Biochemist: The target is a mosquito farnesoic acid O-methyl transferase domain-containing protein, and the binder is a nanobody.

Target: MKVVLLVALVQFSAASRSYHGNNVNTFEATYGCLQYSTNHGYEYAHPYYSTAKFENLKVTPGNVTYMRMGVLARNDGHIRLSPVEYPYDKTEMNELVLSGWANTAIEIRRYTRTDHKTRINNRVFLHTRSDGLLSEFSPMMFTMSIDTHGNVRLVKDGDEYPFIEFKDPKISFKYIGFCNWDAPAIYFFDCPFEVDHRKCEGIAFT

Starting nanobody: QVQLQESGGGLVQAGGSLRLSCAASGSSISTIDVGWYRQAPGKQREFVAISISLTTYYAGSVKGRFTISRDNAKNTVYLQMNSLEPEDTAVYYCNVQRGPYDYWGQGTQVTVSA

Folding the sequences together gives this model.
Amino acid sequence: MKVVLLVALVQFSAASRSYHGNNVNTFEATYGCLQYSTNHGYEYAHPYYSTAKFENLKVTPGNVTYMRMGVLARNDGHIRLSPVEYPYDKTEMNELVLSGWANTAIEIRRYTRTDHKTRINNRVFLHTRSDGLLSEFSPMMFTMSIDTHGNVRLVKDGDEYPFIEFKDPKISFKYIGFCNWDAPAIYFFDCPFEVDHRKCEGIAFT
Amino acid sequence: QVQLQESGGGLVQAGGSLRLSCAASGSSISTIDVGWYRQAPGKQREFVAISISLTTYYAGSVKGRFTISRDNAKNTVYLQMNSLEPEDTAVYYCNVQRGPYDYWGQGTQVTVSA
């Protein structure tokens, strides 16, 4: 009665007060994620995290990879997708610029990085308006999916359709890096997709 | 924010030389990466040269023929182009990188006749 019931009661206890209407603690969506926080800027030598160490990646039988992440910042969510941990010697890689230009636009890139500051041959796959995508008060949680043909989709939690969709046939990475520009940023990564349906559907909050 | 103005393009015969200039305003070039790119008709913009702090890099197709340099007092970047070939015909763009963003000039046409 055991640890399973106590775990459900702990989750039940952690959310013992019920919220009605639109008042939801959006940070509950970050439970179980790894976290990286930074205010060092774009050119700092930020760490890259091995996807081989992620516990929550989902790969379908059709070899579509899913990963859930989040960004808390007033602007400039930067997600770097690298084939190596230290992409500082002419390494080709991708970057997702989520709500750059003071929270107004998304840009999807592939470039060659020559060191922790500098890139060359930046190719833009998509540049599109995104007014208000990010907030410093609520994490923007999403799932990225990548198939074997380089089709990539980003879908917000609770949404059916992607807010960004692009194709890069050369997309390939083993590491994910995160940075900020002129605003502090917190990243949530290797996030669980869902609580076990049997446990979640059986829990009542009163 | 950063504004860039290229000049020095023109028509030249194969084997000739040109010097391109890029005048920057709105920021000092002494503390940022500056470079040159080019775009031929129907092709993607391609890297030519970049000056990074203490280091320069060149595309293989121009190495030994082109030289990037700076004049910090004039806030100007140069591209010296020697031994020009018809394949060097393109619009040449000055580029400055500041953090996650690139800044571009309007370009200057270089045409190399056989």

How does the starting design sit?

Structural biologist: All structures and effects here are computed predictions, unconfirmed by experiment. Numbering is sequential along each chain, with no antibody scheme. The nanobody lies along target residues T118 to N121. Its D33 and I52 meet T118, its F47 and I50 cover I120, and its Y37 hydrogen-bonds to the N121 backbone. CDR3 contacts the target's R119 and reaches an aromatic patch formed by Y42, H78, W101 and W181.

Biochemist: The first trial pairs Y57S in CDR2 with G99Y in CDR3. What happens?

Structural biologist: Predicted affinity falls sharply. The binder's Y57 has no consistent contact, while its G99 makes a backbone hydrogen bond to target R119. The variant has no reliable pose. A bulky ring at 99 may crowd the loop, but the two substitutions cannot be separated.

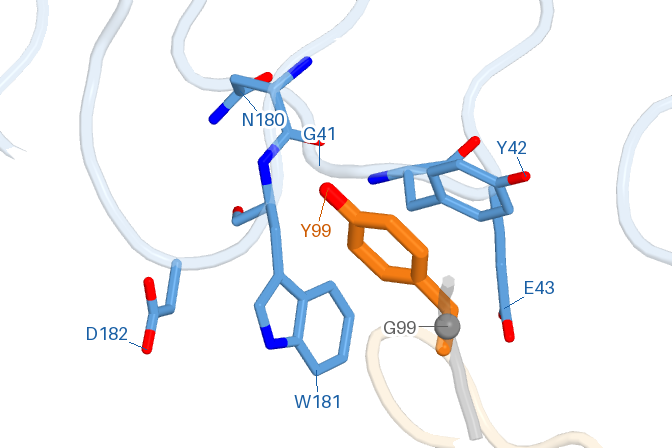
G99Y overlaid on the earlier pose, with the old residue gray, the new one orange, and target residues including Y42, E43 and W181 blue. Here and below, any dashes link polar atoms that lie close in one sampled model; the discussion ignores those that don't recur across predictions.

Biochemist: And G99E alone?

Structural biologist: It is a far poorer predicted binder, again without a dependable pose. Glutamate keeps the backbone atoms that bond to target R119, so I infer that the loop needs glycine's small size or its freedom to bend.

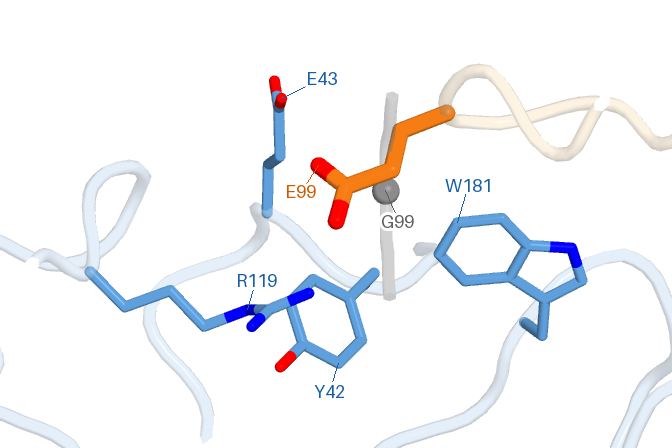
G99E beside target Y42, E43, R119 and W181.

Biochemist: What about P100S/Y101F, further along CDR3?

Structural biologist: That is computed to be very unfavorable. In the current lead, P100 nestles against target Y42, H78 and W181, and its backbone hydrogen-bonds to R109 and R119. The binder's Y101 rests on target W101 and W181, with hydrogen bonds to D76 and the W101 backbone. The variant gives up both the proline ring and the tyrosine hydroxyl, and either could explain its uncertain placement.

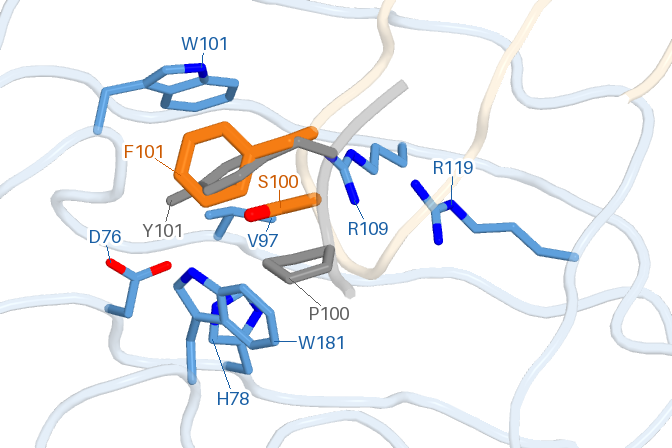
P100S/Y101F overlaid on the earlier pose, near target D76, H78, W101 and W181.

Biochemist: How does Y101L do?

Structural biologist: It comes out far behind in the prediction, with no settled pose. Leucine is hydrophobic, but offers neither a flat ring for the target's tryptophans nor a hydroxyl for its D76.

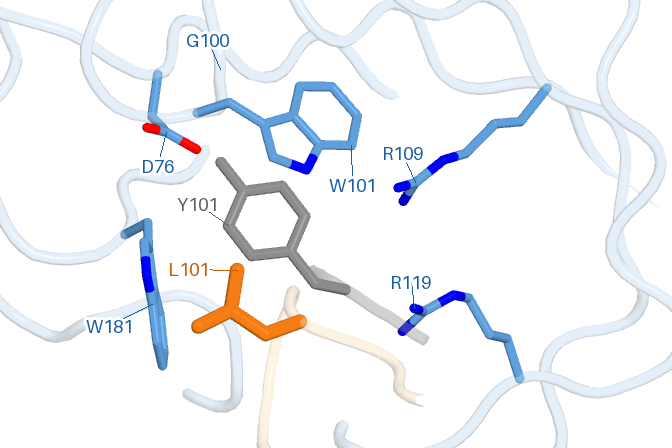
Y101L overlaid on the earlier pose, near target D76, W101 and W181.

Biochemist: And Q97E, at the start of that loop?

Structural biologist: Predicted affinity falls. Glutamate still lies against target R119 but loses glutamine's hydrogen bond to its backbone, probably because a carboxylate cannot donate one as an amide can. A new contact between binder Y101 and target G100 does not compensate.

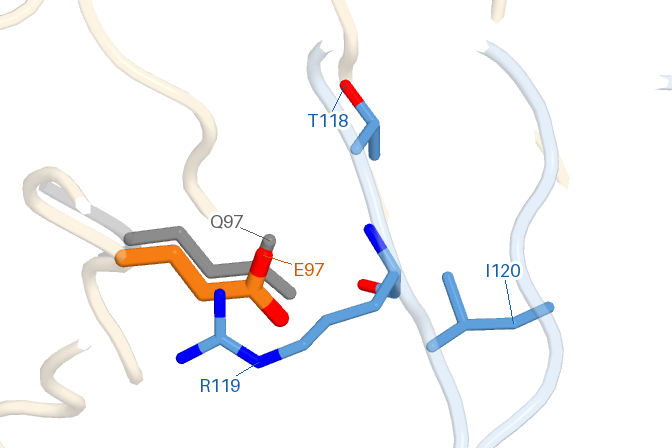
Q97E beside target T118, R119 and I120.

Biochemist: What comes of D33T in CDR1 together with G99Y?

Structural biologist: D33T/G99Y is a much poorer predicted binder. The binder's D33 touches and hydrogen-bonds to target T118, but the variant cannot be placed well enough to say whether threonine does likewise. Losing the glycine could account for the whole effect.

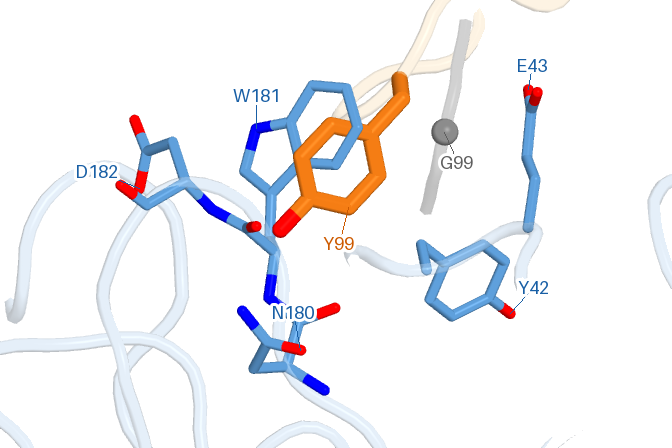
G99Y overlaid on the earlier pose, near target Y42, E43 and W181.

Biochemist: What does Y101F do by itself?

Structural biologist: It is computed to be strongly unfavorable. Only the hydroxyl is removed, yet the pose becomes unreliable. Together with the leucine result, this suggests that covering the target's tryptophans is insufficient without tyrosine's hydrogen bonding near D76.

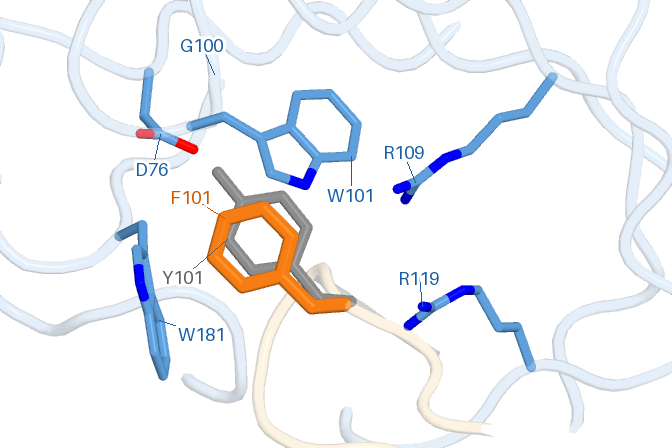
Y101F beside target D76, G100, W101 and W181.

Biochemist: How about G99D/P100A?

Structural biologist: Predicted affinity falls steeply, and no clear pose emerges. Both original residues bond to target R119 through their backbones. Replacing a flexible glycine and a rigid proline plausibly reshapes that turn, though their shares are unknown.

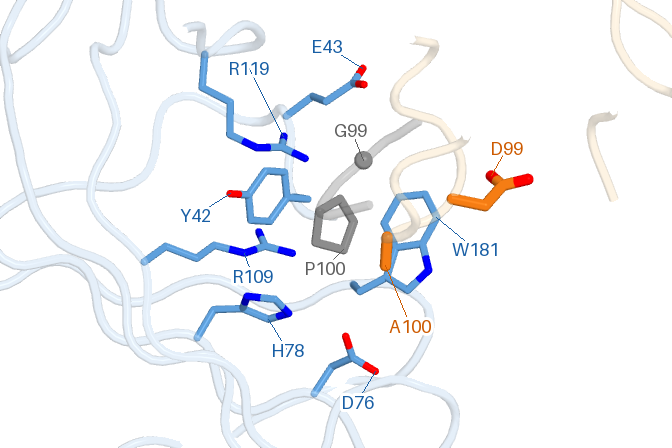
G99D/P100A overlaid on the earlier pose, near target Y42, H78, R119 and W181.

Biochemist: What happens with I52S in CDR2?

Structural biologist: It comes out far ahead in the prediction and becomes the current lead. Isoleucine leans on target T118, whereas serine hydrogen-bonds to it. The binder's I50 now reaches T118 too, although its F47 loses a backbone hydrogen bond to target N121. A small hydroxyl side chain seems to suit this polar spot and may let its neighbors settle closer.

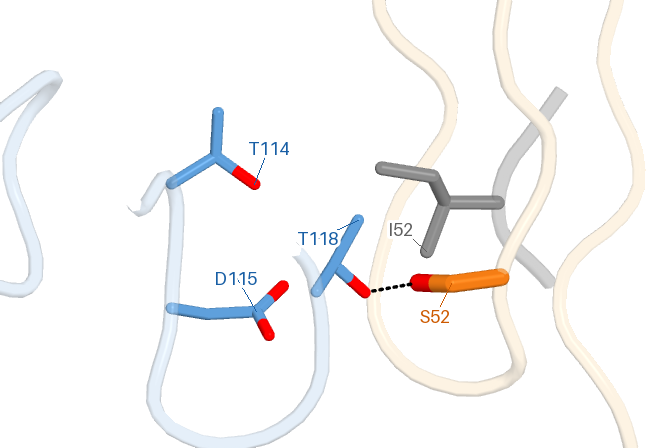
I52S beside target T114, D115 and T118.

Biochemist: And S28D in CDR1, on that background?

Structural biologist: Predicted affinity is essentially unchanged. Neither serine nor aspartate keeps up a contact with the target, and the substitution is not retained.

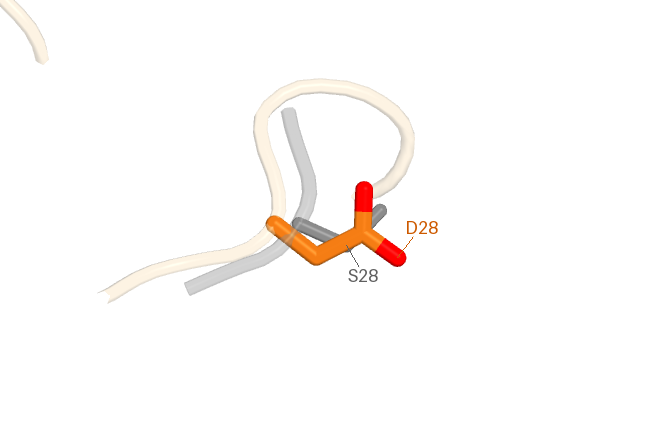
S28D, with no target residue near enough to draw.

Biochemist: What about P100L?

Structural biologist: That is a far poorer predicted binder, with no trustworthy pose. Proline fits compactly against target Y42, H78 and W181 while restraining the backbone. Leucine's failure to replace it suggests that shape matters here beyond hydrophobicity.

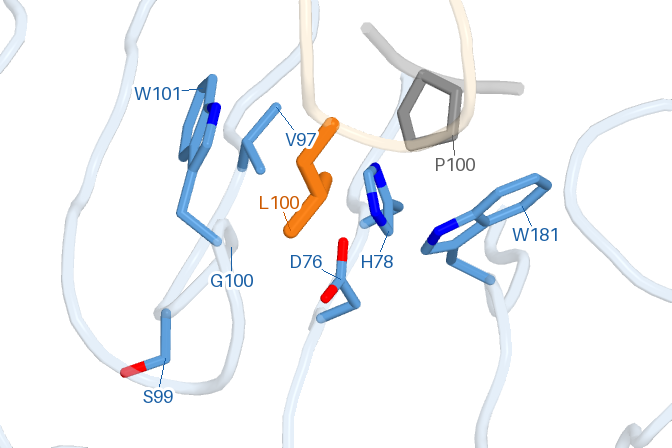
P100L overlaid on the earlier pose, near target D76, H78, W101 and W181.

Biochemist: And D33L?

Structural biologist: It is computed to be highly unfavorable. Leucine cannot make aspartate's side-chain hydrogen bond to target T118, and it is bulkier. With no secure pose for the variant, the contacts cannot show which difference matters.

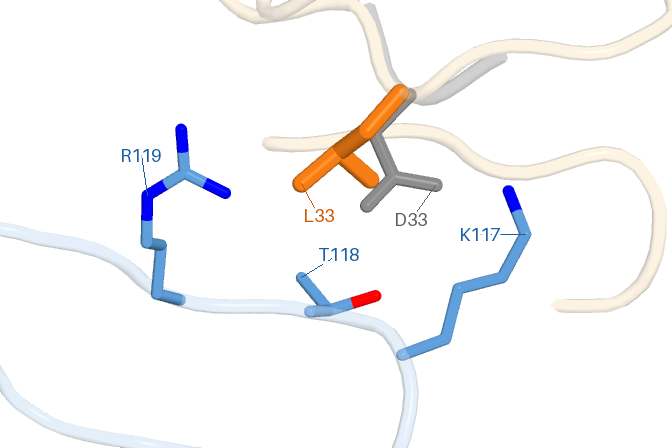
D33L overlaid on the earlier pose, near target K117, T118 and R119.

Biochemist: How does D33P fare with T55K in CDR2?

Structural biologist: Predicted affinity rises, and D33P/T55K joins I52S in the current lead. Proline gives up the hydrogen bond to target T118 but sits against both K117 and T118. That bond is therefore dispensable in this design, and leucine's trouble may be its shape. Binder position 55 only grazes target D115 as either threonine or lysine. Charge attraction could still help, so neither substitution gets sole credit.

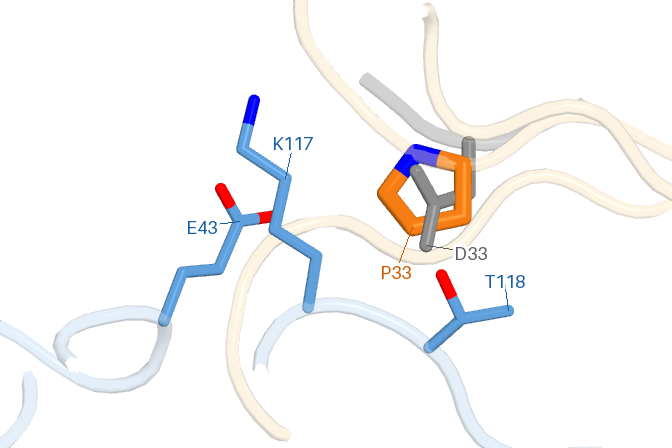
D33P beside target E43, K117 and T118.

Biochemist: What does G99K do there?

Structural biologist: It comes out well behind in the prediction, and the pose that holds glycine against target R119 is no longer assured. Both lysine and glutamate are costly alone, which points to size or backbone geometry more than charge.

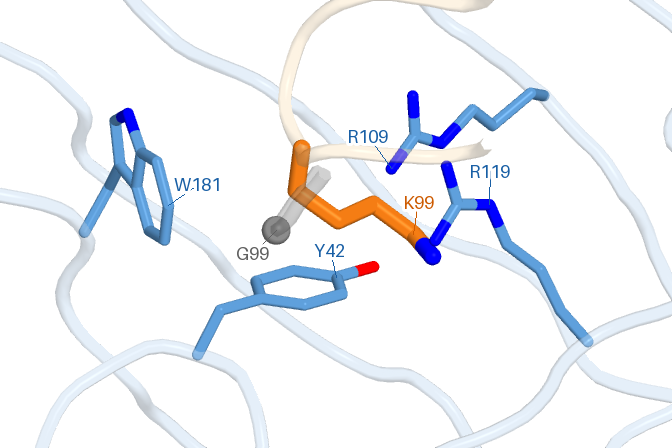
G99K overlaid on the earlier pose, near target Y42, R109, R119 and W181.

Biochemist: And Y57Q/Q97N?

Structural biologist: Predicted affinity falls a long way. In the current lead, Y57 now rests on target T114, and Q97 still bonds to the R119 backbone. Glutamine removes the ring at 57, and asparagine may be too short at 97, but the variant's uncertain pose leaves the cause open.

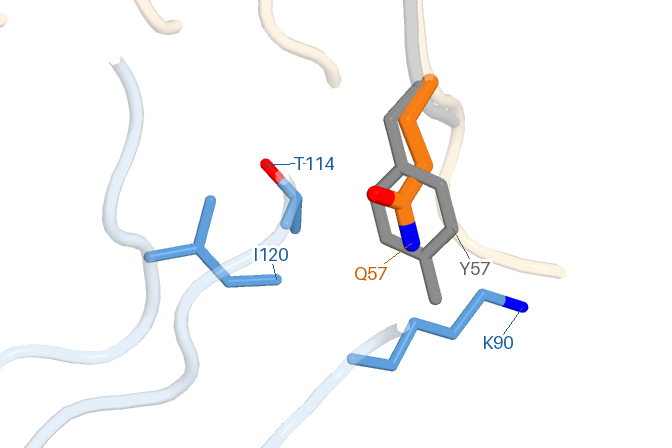
Y57Q overlaid on the earlier pose, near target K90, T114 and I120.

Biochemist: What about I32Y in CDR1 with S52L?

Structural biologist: The pair is computed to be unfavorable. Binder position 32 just brushes target E43 before and after. S52, which now hydrogen-bonds to target D115, becomes a leucine against K117, while the binder's P33 and L54 both lose contact with K117. Leucine may displace its neighbors, consistent with serine's advantage over isoleucine, though I32Y could contribute.

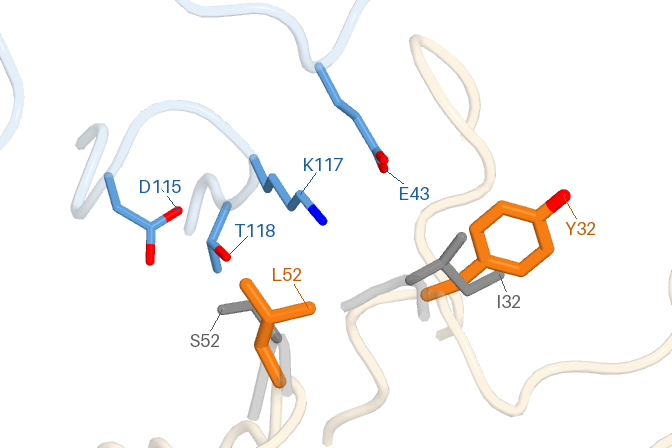
I32Y/S52L beside target E43, D115, K117 and T118.

Biochemist: And S52Y/G99V?

Structural biologist: It is a much poorer predicted binder and lacks a convincing pose. Larger residues replace both the serine that bonds to target D115 and the glycine that bonds to R119. Earlier trials make either a plausible cause.

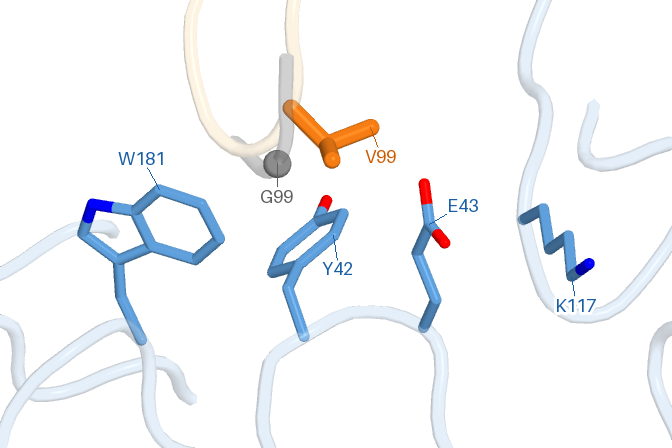
G99V beside target Y42, E43, K117 and W181.

Biochemist: Which design is best overall?

Structural biologist: The one carrying D33P/I52S/T55K, a far better predicted binder than the start, with a confidently modelled interface.

Final nanobody: QVQLQESGGGLVQAGGSLRLSCAASGSSISTIPVGWYRQAPGKQREFVAISSSLKTYYAGSVKGRFTISRDNAKNTVYLQMNSLEPEDTAVYYCNVQRGPYDYWGQGTQVTVSA

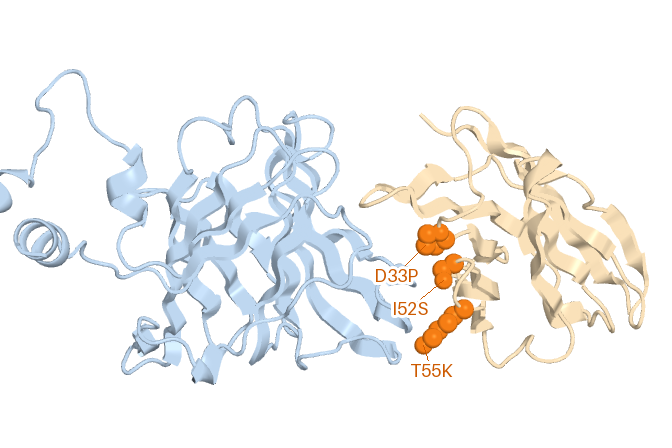
The final complex, with the target pale blue, the binder pale orange and the substituted side chains as orange spheres.

Biochemist: So what does this target want from a binder?

Structural biologist: The predictions favor a CDR3 with glycine at 99, proline at 100 against the target's aromatic patch, and tyrosine at 101 to cover the tryptophans and bond to D76. Target R119 is held by that loop's backbone, the amide of Q97 and a salt bridge from D102. The binder's Y37, F47 and I50 support the interface around target I120 and N121, though they and D102 are never varied.

Along target D115 to T118, the predictions favor a small hydrogen-bonding serine at binder position 52, and a compact proline at 33 in combination with lysine at 55. They argue against side chains at 99, replacing the proline at 100, losing the hydroxyl at 101, glutamate at 97, and bulky hydrophobic residues at 33 or 52.